Interviewer: A tyrosine, the only one in the target, marks this site on the co-chaperonin GroES from Alcanivorax borkumensis.

The target is: MSIRPLHDRVLVRREEEETKSAGGIVLPGSAAEKPSRGEVIAVGNGKITENGDVRPLDVKAGDTVIFGQYSGSTVKVEGEELLIMSEAEILAVVED

The starting minibinder, of 93 residues, is: SEEERRAIRESIEIIRAAMIYKIRRFLRQALDGTISPRDAIADIREKYEIFRKQAGPYGEKSPEARRQYLEAEREVREAMEEAIRRVREAAAQ

Computed backbone of the complex, before any changes:
Amino acid sequence: MSIRPLHDRVLVRREEEETKSAGGIVLPGSAAEKPSRGEVIAVGNGKITENGDVRPLDVKAGDTVIFGQYSGSTVKVEGEELLIMSEAEILAVVED
Amino acid sequence: SEEERRAIRESIEIIRAAMIYKIRRFLRQALDGTISPRDAIADIREKYEIFRKQAGPYGEKSPEARRQYLEAEREVREAMEEAIRRVREAAAQ
Repeated sequence: MSIRPLHDRVLVRREEEETKSAGGIVLPGSAAEKPSRGEVIAVGNGKITENGDVRPLDVKAGDTVIFGQYSGSTVKVEGEELLIMSEAEILAVVED
Repeated sequence: SEEERRAIRESIEIIRAAMIYKIRRFLRQALDGTISPRDAIADIREKYEIFRKQAGPYGEKSPEARRQYLEAEREVREAMEEAIRRVREAAAQ
């Protein structure tokens, strides 16, 4: 099974947020108020510009991205909850 | 809690910084001809709207968060307006 987002959409797997500190203590739920991290699973073919051209996206499958916790919509793919969002909602690509 | 307040503050700041960075990147791309002025302006306006959508919920968490959100919103809006002005000036030349 594969799902390809349309146009400027991006399919992202949210990385589980670490809930423990060093030493194994479970952190309070306040960590849920910070931006999320995830892996791009698939990308659309590109943003359709006002001129009708297709502009390739600035992210690609395999990228690690940062996005806001209110970004995207949940979609279930073969039992896994993934996120679909616009490239515009992606805040950053993690680079070395 | 203080940890929650810090996380909210950091989230607003990260979203603000990311949107301003993207706005300025589209400005540069318009100035060097990589994208058309019309496309750049549309993208720049979209970044301001995304800022409001993503950061707005944090501003509802407390009076402090609201003040921080409004300050960040002003900064993104001003960056958008300046970028649009520069794109239009360059296109008129």

Designer: Every structure and binding change here is computed, not measured.

Interviewer: The start has no reliable pose, so no contacts to cite. After Glu3Lys/Asp43Tyr/Glu46Trp, in its first two helices, does binding go down?

Designer: Yes, predicted binding falls. Neither version docks convincingly, so contacts cannot say why.

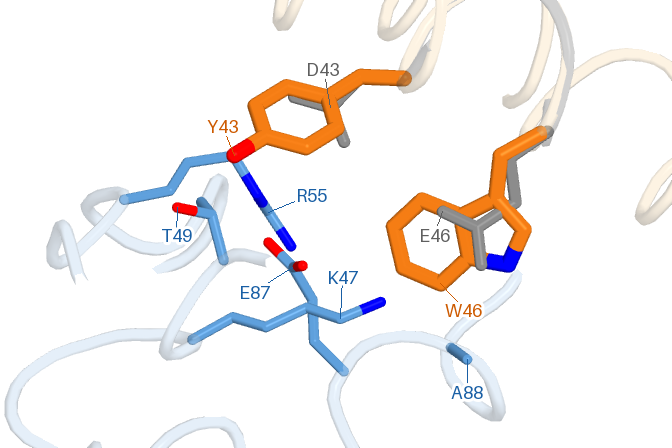
Glu46Trp and Asp43Tyr near target Lys47, Arg55 and Glu87, with the old binder overlaid on the new pose (old side chains gray, new orange, target blue). Throughout, dashed lines are the polar contacts of just the one model drawn; some don't hold up in repeat predictions, and the text doesn't count them.

Interviewer: Which way does affinity move with Glu4Ala/Arg16Lys/Ile50Val, in the same helices?

Designer: Sharply upward in the prediction, making this the current lead. Val50 rests against target Ala88, Ala4 grazes target Ser30 and Glu33, and Lys16 has no lasting contact. A better fit or less charge repulsion may help, but no substitution is isolated.

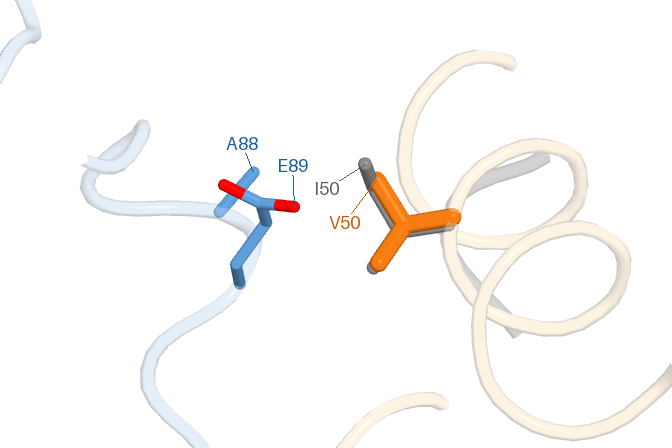
Ile50Val beside target Ala88 and Glu89.

Interviewer: Does Glu13Arg/Ile35Tyr undermine that? Glu13, in helix 1, has no steady partner, and loop residue Ile35 brushes target Arg55.

Designer: No, it builds on the predicted binding and becomes the current lead. Arg13 stays unpartnered, while Tyr35 lies against target Thr49 and Arg55, hydrogen-bonding to the latter. That may secure the loop in this pose.

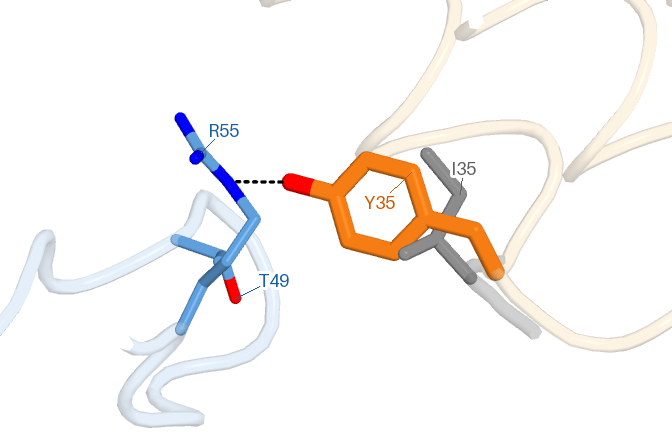
Ile35Tyr beside target Thr49 and Arg55.

Interviewer: Weaker or stronger with Ser11Gln/Arg38Trp? Ser11, in helix 1, hydrogen-bonds to target Glu33's backbone, and Arg38, in helix 2, salt-bridges target Glu50.

Designer: Much weaker, as modelled. Gln11 bonds to target Lys34's backbone instead, Trp38 keeps contact without the bridge, and binder Tyr58 and Lys61 lose bonds to target Glu33. Those polar losses probably matter.

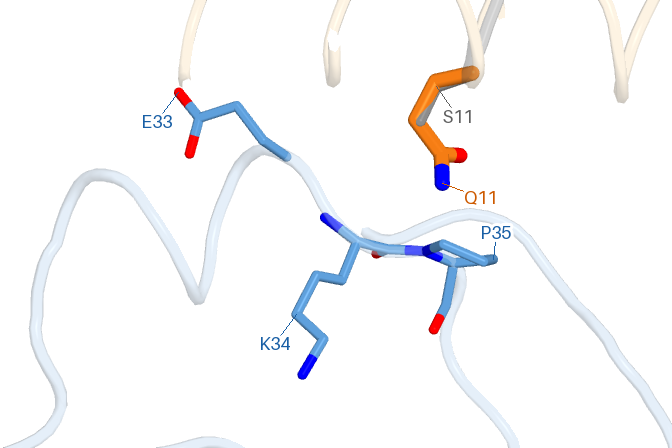
Ser11Gln beside target Glu33, Lys34 and Pro35.

Interviewer: Ala7Leu/Ser11Ala changes that serine and an alanine nestled against target Glu33 and Lys34. Does binding drop?

Designer: Yes, predicted binding drops steeply, with no dependable pose. Added bulk or the missing hydroxyl could be responsible.

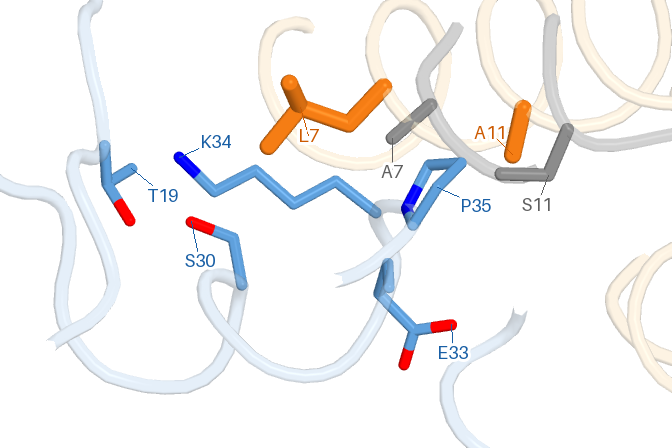
Ala7Leu/Ser11Ala near target Glu33, Lys34 and Pro35.

Interviewer: Ala18 touches target Leu91. In helix 2, Asp39 hydrogen-bonds to target Thr49, Glu50 and Asn51, and Lys61 bonds to target Glu33 and Tyr70. Where does Ala18Trp/Asp39Gln/Lys61Arg take affinity?

Designer: Far downward, by prediction. The pose becomes uncertain, and the blame cannot be divided.

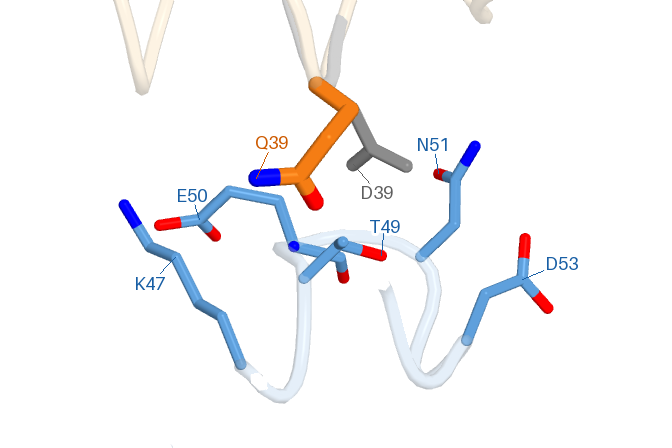
Asp39Gln, overlaid on the earlier pose, near target Thr49, Glu50 and Asn51.

Interviewer: Does Tyr35Ile, removing the ring beside target Thr49 and Arg55, undermine the current lead?

Designer: Yes, computed binding weakens. Isoleucine only skims target Arg55, and binder Phe26 loses that contact too, suggesting looser packing in this design.

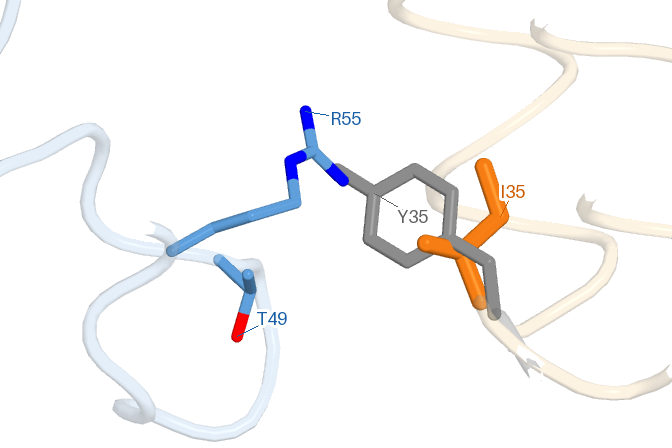
Tyr35Ile beside target Thr49 and Arg55.

Interviewer: Phe26 meets target Arg55, while Tyr58, in helix 2, touches target Tyr70 and hydrogen-bonds to target Glu33's backbone. Is Phe26Tyr/Tyr58Leu weaker or stronger?

Designer: Far weaker in the prediction, with no settled pose. Leucine's side chain cannot supply that bond, though either substitution might be responsible.

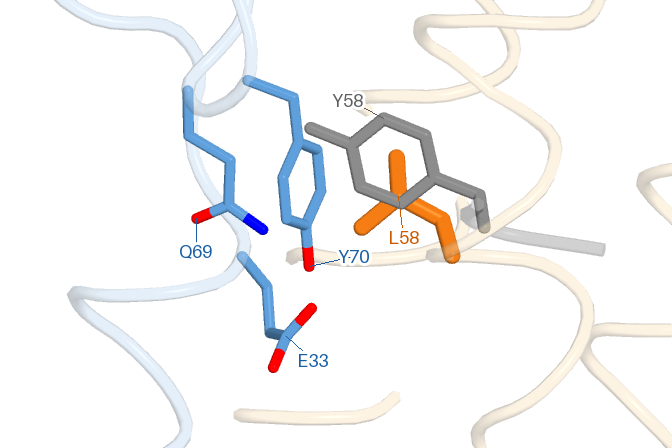
Tyr58Leu near target Glu33, Gln69 and Tyr70.

Interviewer: Does binding fall with Ala7Trp alone, where alanine meets target Glu33 and Lys34?

Designer: Yes, modelled binding falls greatly, although tryptophan also reaches target Pro35. The contacts don't explain it; perhaps this target loop accommodates bulk poorly.

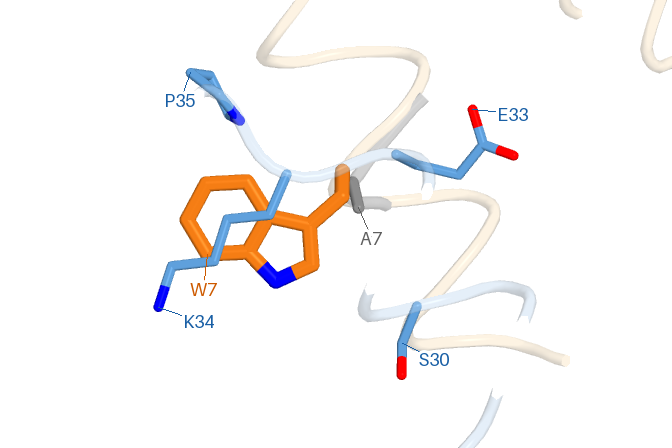
Ala7Trp beside target Glu33, Lys34 and Pro35.

Interviewer: Lys61 salt-bridges target Glu33 and hydrogen-bonds to target Tyr70. Which way does Lys61Tyr move affinity?

Designer: Steeply down, as computed. Tyr61 merely grazes target Tyr70 and both bonds vanish, so lysine's charged tip appears important.

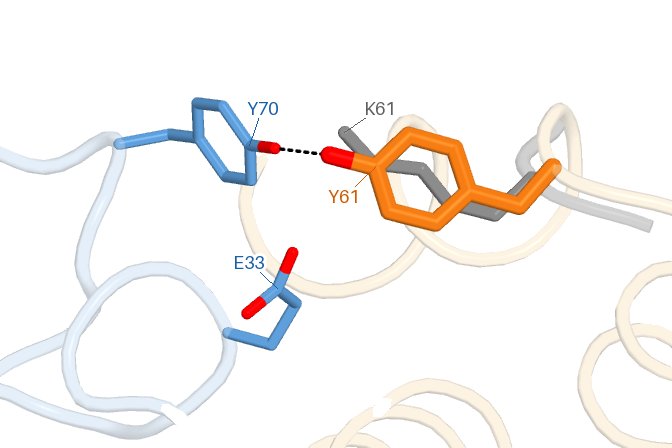
Lys61Tyr near target Glu33 and Tyr70.

Interviewer: Does Ala18Tyr, at helix 1's contact with target Leu91, undermine the current lead?

Designer: Yes, predicted binding suffers badly and no clear pose remains. A ring probably cannot fit where the methyl group sits.

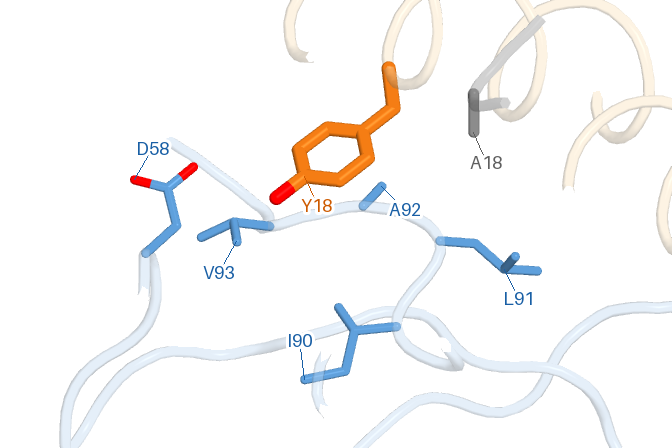
Ala18Tyr near target Asp58, Ile90 and Leu91.

Interviewer: Asp39Glu/Tyr58Leu/Lys61His alters the partners of target Thr49 through Asn51, Glu33 and Tyr70. Weaker or stronger?

Designer: Much weaker is the prediction, with docking unresolved. Disturbing both polar patches together may be too costly.

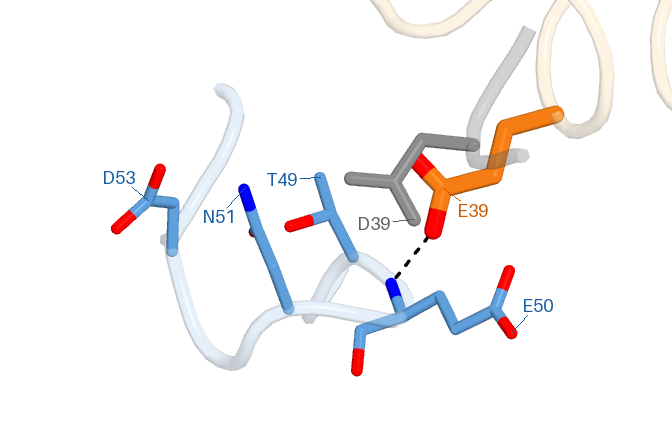
Asp39Glu near target Thr49, Glu50 and Asn51.

Interviewer: Binder Lys47, in helix 2, sits near the target's own Lys47, while Ala79, in helix 3, has no steady contact. Does Lys47Ile/Ala79Glu lower binding?

Designer: No, predicted binding rises, and this becomes the current lead. Ile47 settles against target Ala88, Glu79 stays unengaged, and binder Lys22 gains a bond to target Glu87's backbone. Trading repulsion for nonpolar packing plausibly outweighs lost hydrogen bonds to target Thr49 and Asn51.

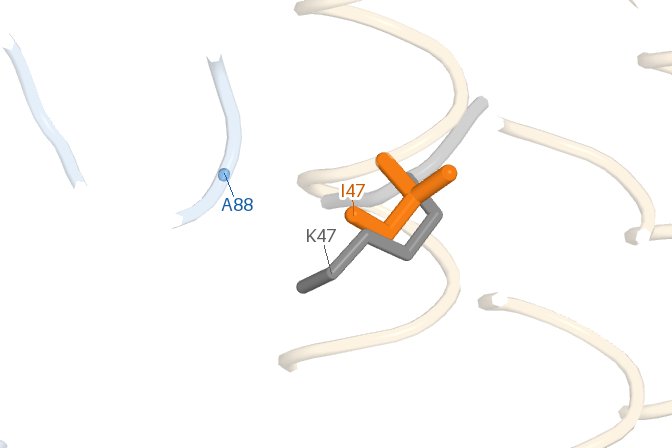
Lys47Ile beside target Ala88.

Interviewer: In helix 1, Ile14 touches target Pro35, and Lys22 bonds to the backbone of target Glu87, Ala88 and Ile90. Where does affinity go with Ile14Met/Lys22Ile?

Designer: Far down in the model, with no trustworthy pose. Isoleucine cannot replace lysine's hydrogen bonds to carbonyls, a likely cost, though Met14 may contribute.

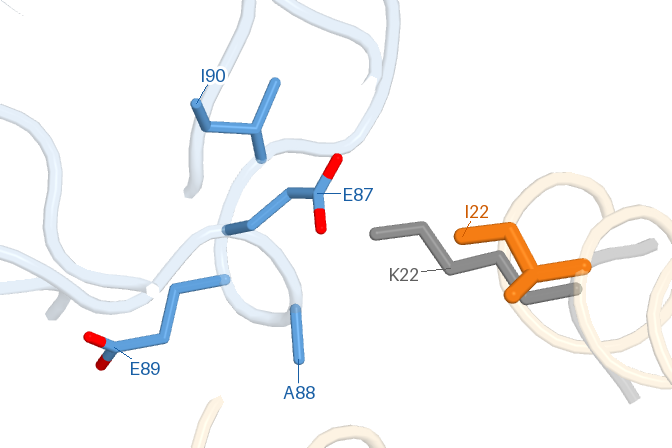
Lys22Ile near target Glu87, Ala88 and Ile90.

Interviewer: On that helix, Met19 brushes target Ala88 and Leu91, and Arg25 salt-bridges target Asp58. Does Met19Ala/Arg25Leu undermine binding?

Designer: Yes, it is expected to. Neither replacement holds a target contact, and the missing bridge is a plausible cause.

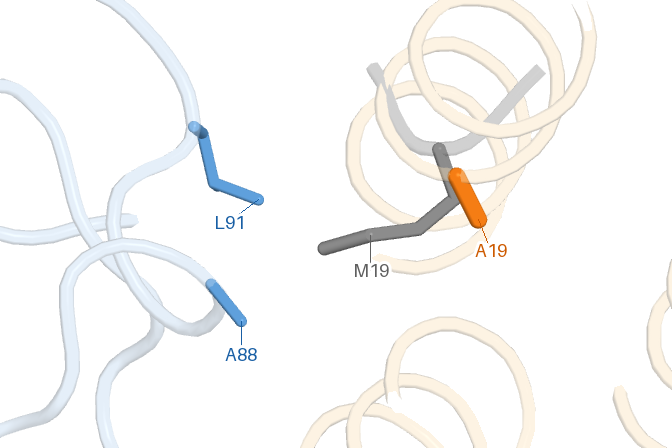
Met19Ala near target Ala88 and Leu91.

Interviewer: Weaker or stronger with Ser11Lys/Ala18Tyr, replacing the small partners of target Glu33 and Leu91?

Designer: Far weaker, as predicted binding goes, and the placement is unreliable. Ala18Tyr already does that in an earlier design, so lysine's share is unclear.

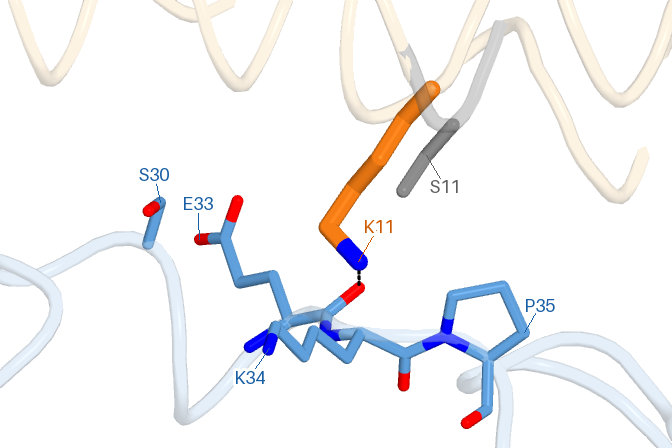
Ser11Lys near target Glu33, Lys34 and Pro35.

Interviewer: Ser11Tyr/Tyr35Glu changes the residues hydrogen-bonded to target Glu33 and Arg55. Does binding decline?

Designer: Yes, heavily, in the prediction. Glu35 salt-bridges target Arg55, and Tyr11 lies along target Glu33 through Pro35 without serine's backbone bond. That loss may outweigh the new bridge.

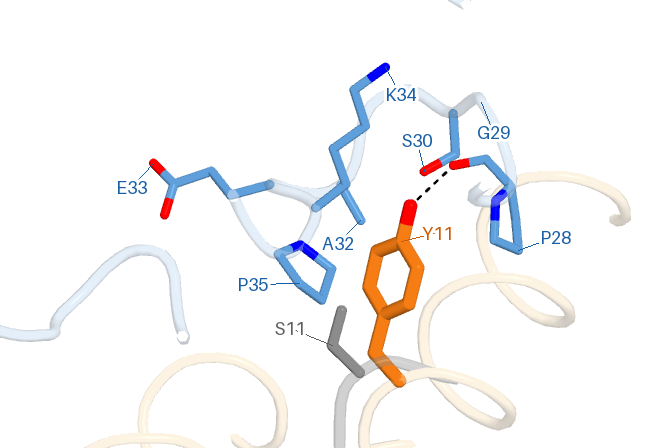
Ser11Tyr beside target Glu33, Lys34 and Pro35.

Interviewer: Glu3 skims target Pro28 and Ser30, and Lys22 holds the backbone around target Ala88. Which direction with Glu3Lys/Lys22Asn?

Designer: Computed affinity plunges, leaving no credible pose. Asparagine may be too short to replace lysine, although its effect isn't isolated.

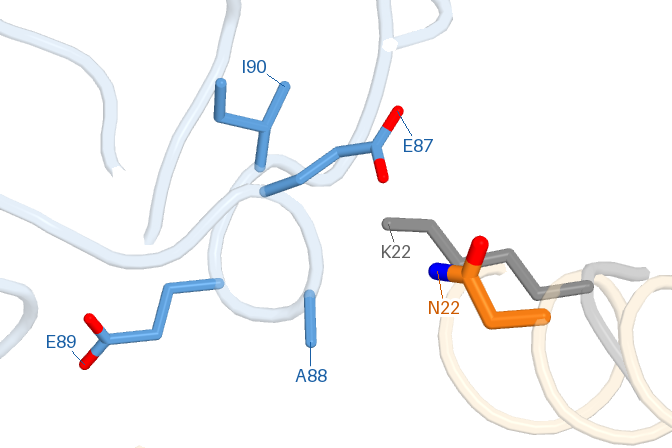
Lys22Asn near target Glu87, Ala88 and Ile90.

Interviewer: Tyr35 now touches and hydrogen-bonds to target Arg55 alone. Does Tyr35Ile undermine this lead?

Designer: No, it improves predicted binding and is kept. Ile35 now sits firmly against target Arg55, and binder Ser36 gains a hydrogen bond to target Glu50. The same substitution hurts before Lys47Ile/Ala79Glu, so that pair may change how the loop sits.

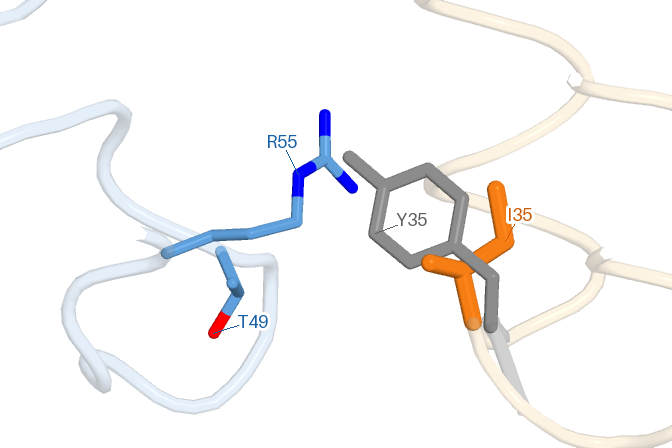
Tyr35Ile near target Thr49 and Arg55.

Interviewer: Which design is best overall?

Designer: That one, carrying Glu4Ala/Glu13Arg/Arg16Lys/Lys47Ile/Ile50Val/Ala79Glu. It has a confidently modelled interface and far better predicted binding than the start.

Its sequence is: SEEARRAIRESIRIIKAAMIYKIRRFLRQALDGTISPRDAIADIREIYEVFRKQAGPYGEKSPEARRQYLEAEREVREEMEEAIRRVREAAAQ

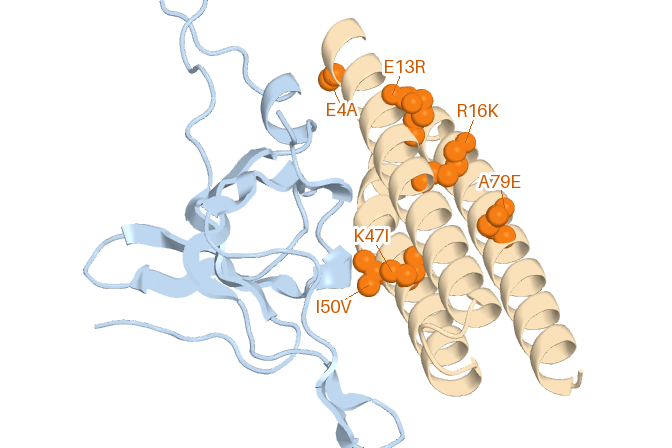
The final complex, target pale blue and binder pale orange, with side chains that differ from the start as orange spheres.

Interviewer: What does this target want from a binder?

Designer: The predictions favor small residues at binder positions 7 and 18, facing target Lys34 and Leu91, and Lys61 linking target Glu33 and Tyr70. Combined substitutions suggest keeping the hydroxyls of Ser11 and Tyr58 for target Glu33's backbone, and nonpolar Ile47 and Val50 against target Ala88, with Lys22 reaching the nearby carbonyls. They also point to Arg25 for target Asp58, and Arg38 and Asp39 around target Glu50.

The predictions disfavor bulk at positions 7, 11 and 18, and losing the lysines at 22 and 61. At position 35, facing target Arg55, the choice between tyrosine and isoleucine depends on the rest of the binder.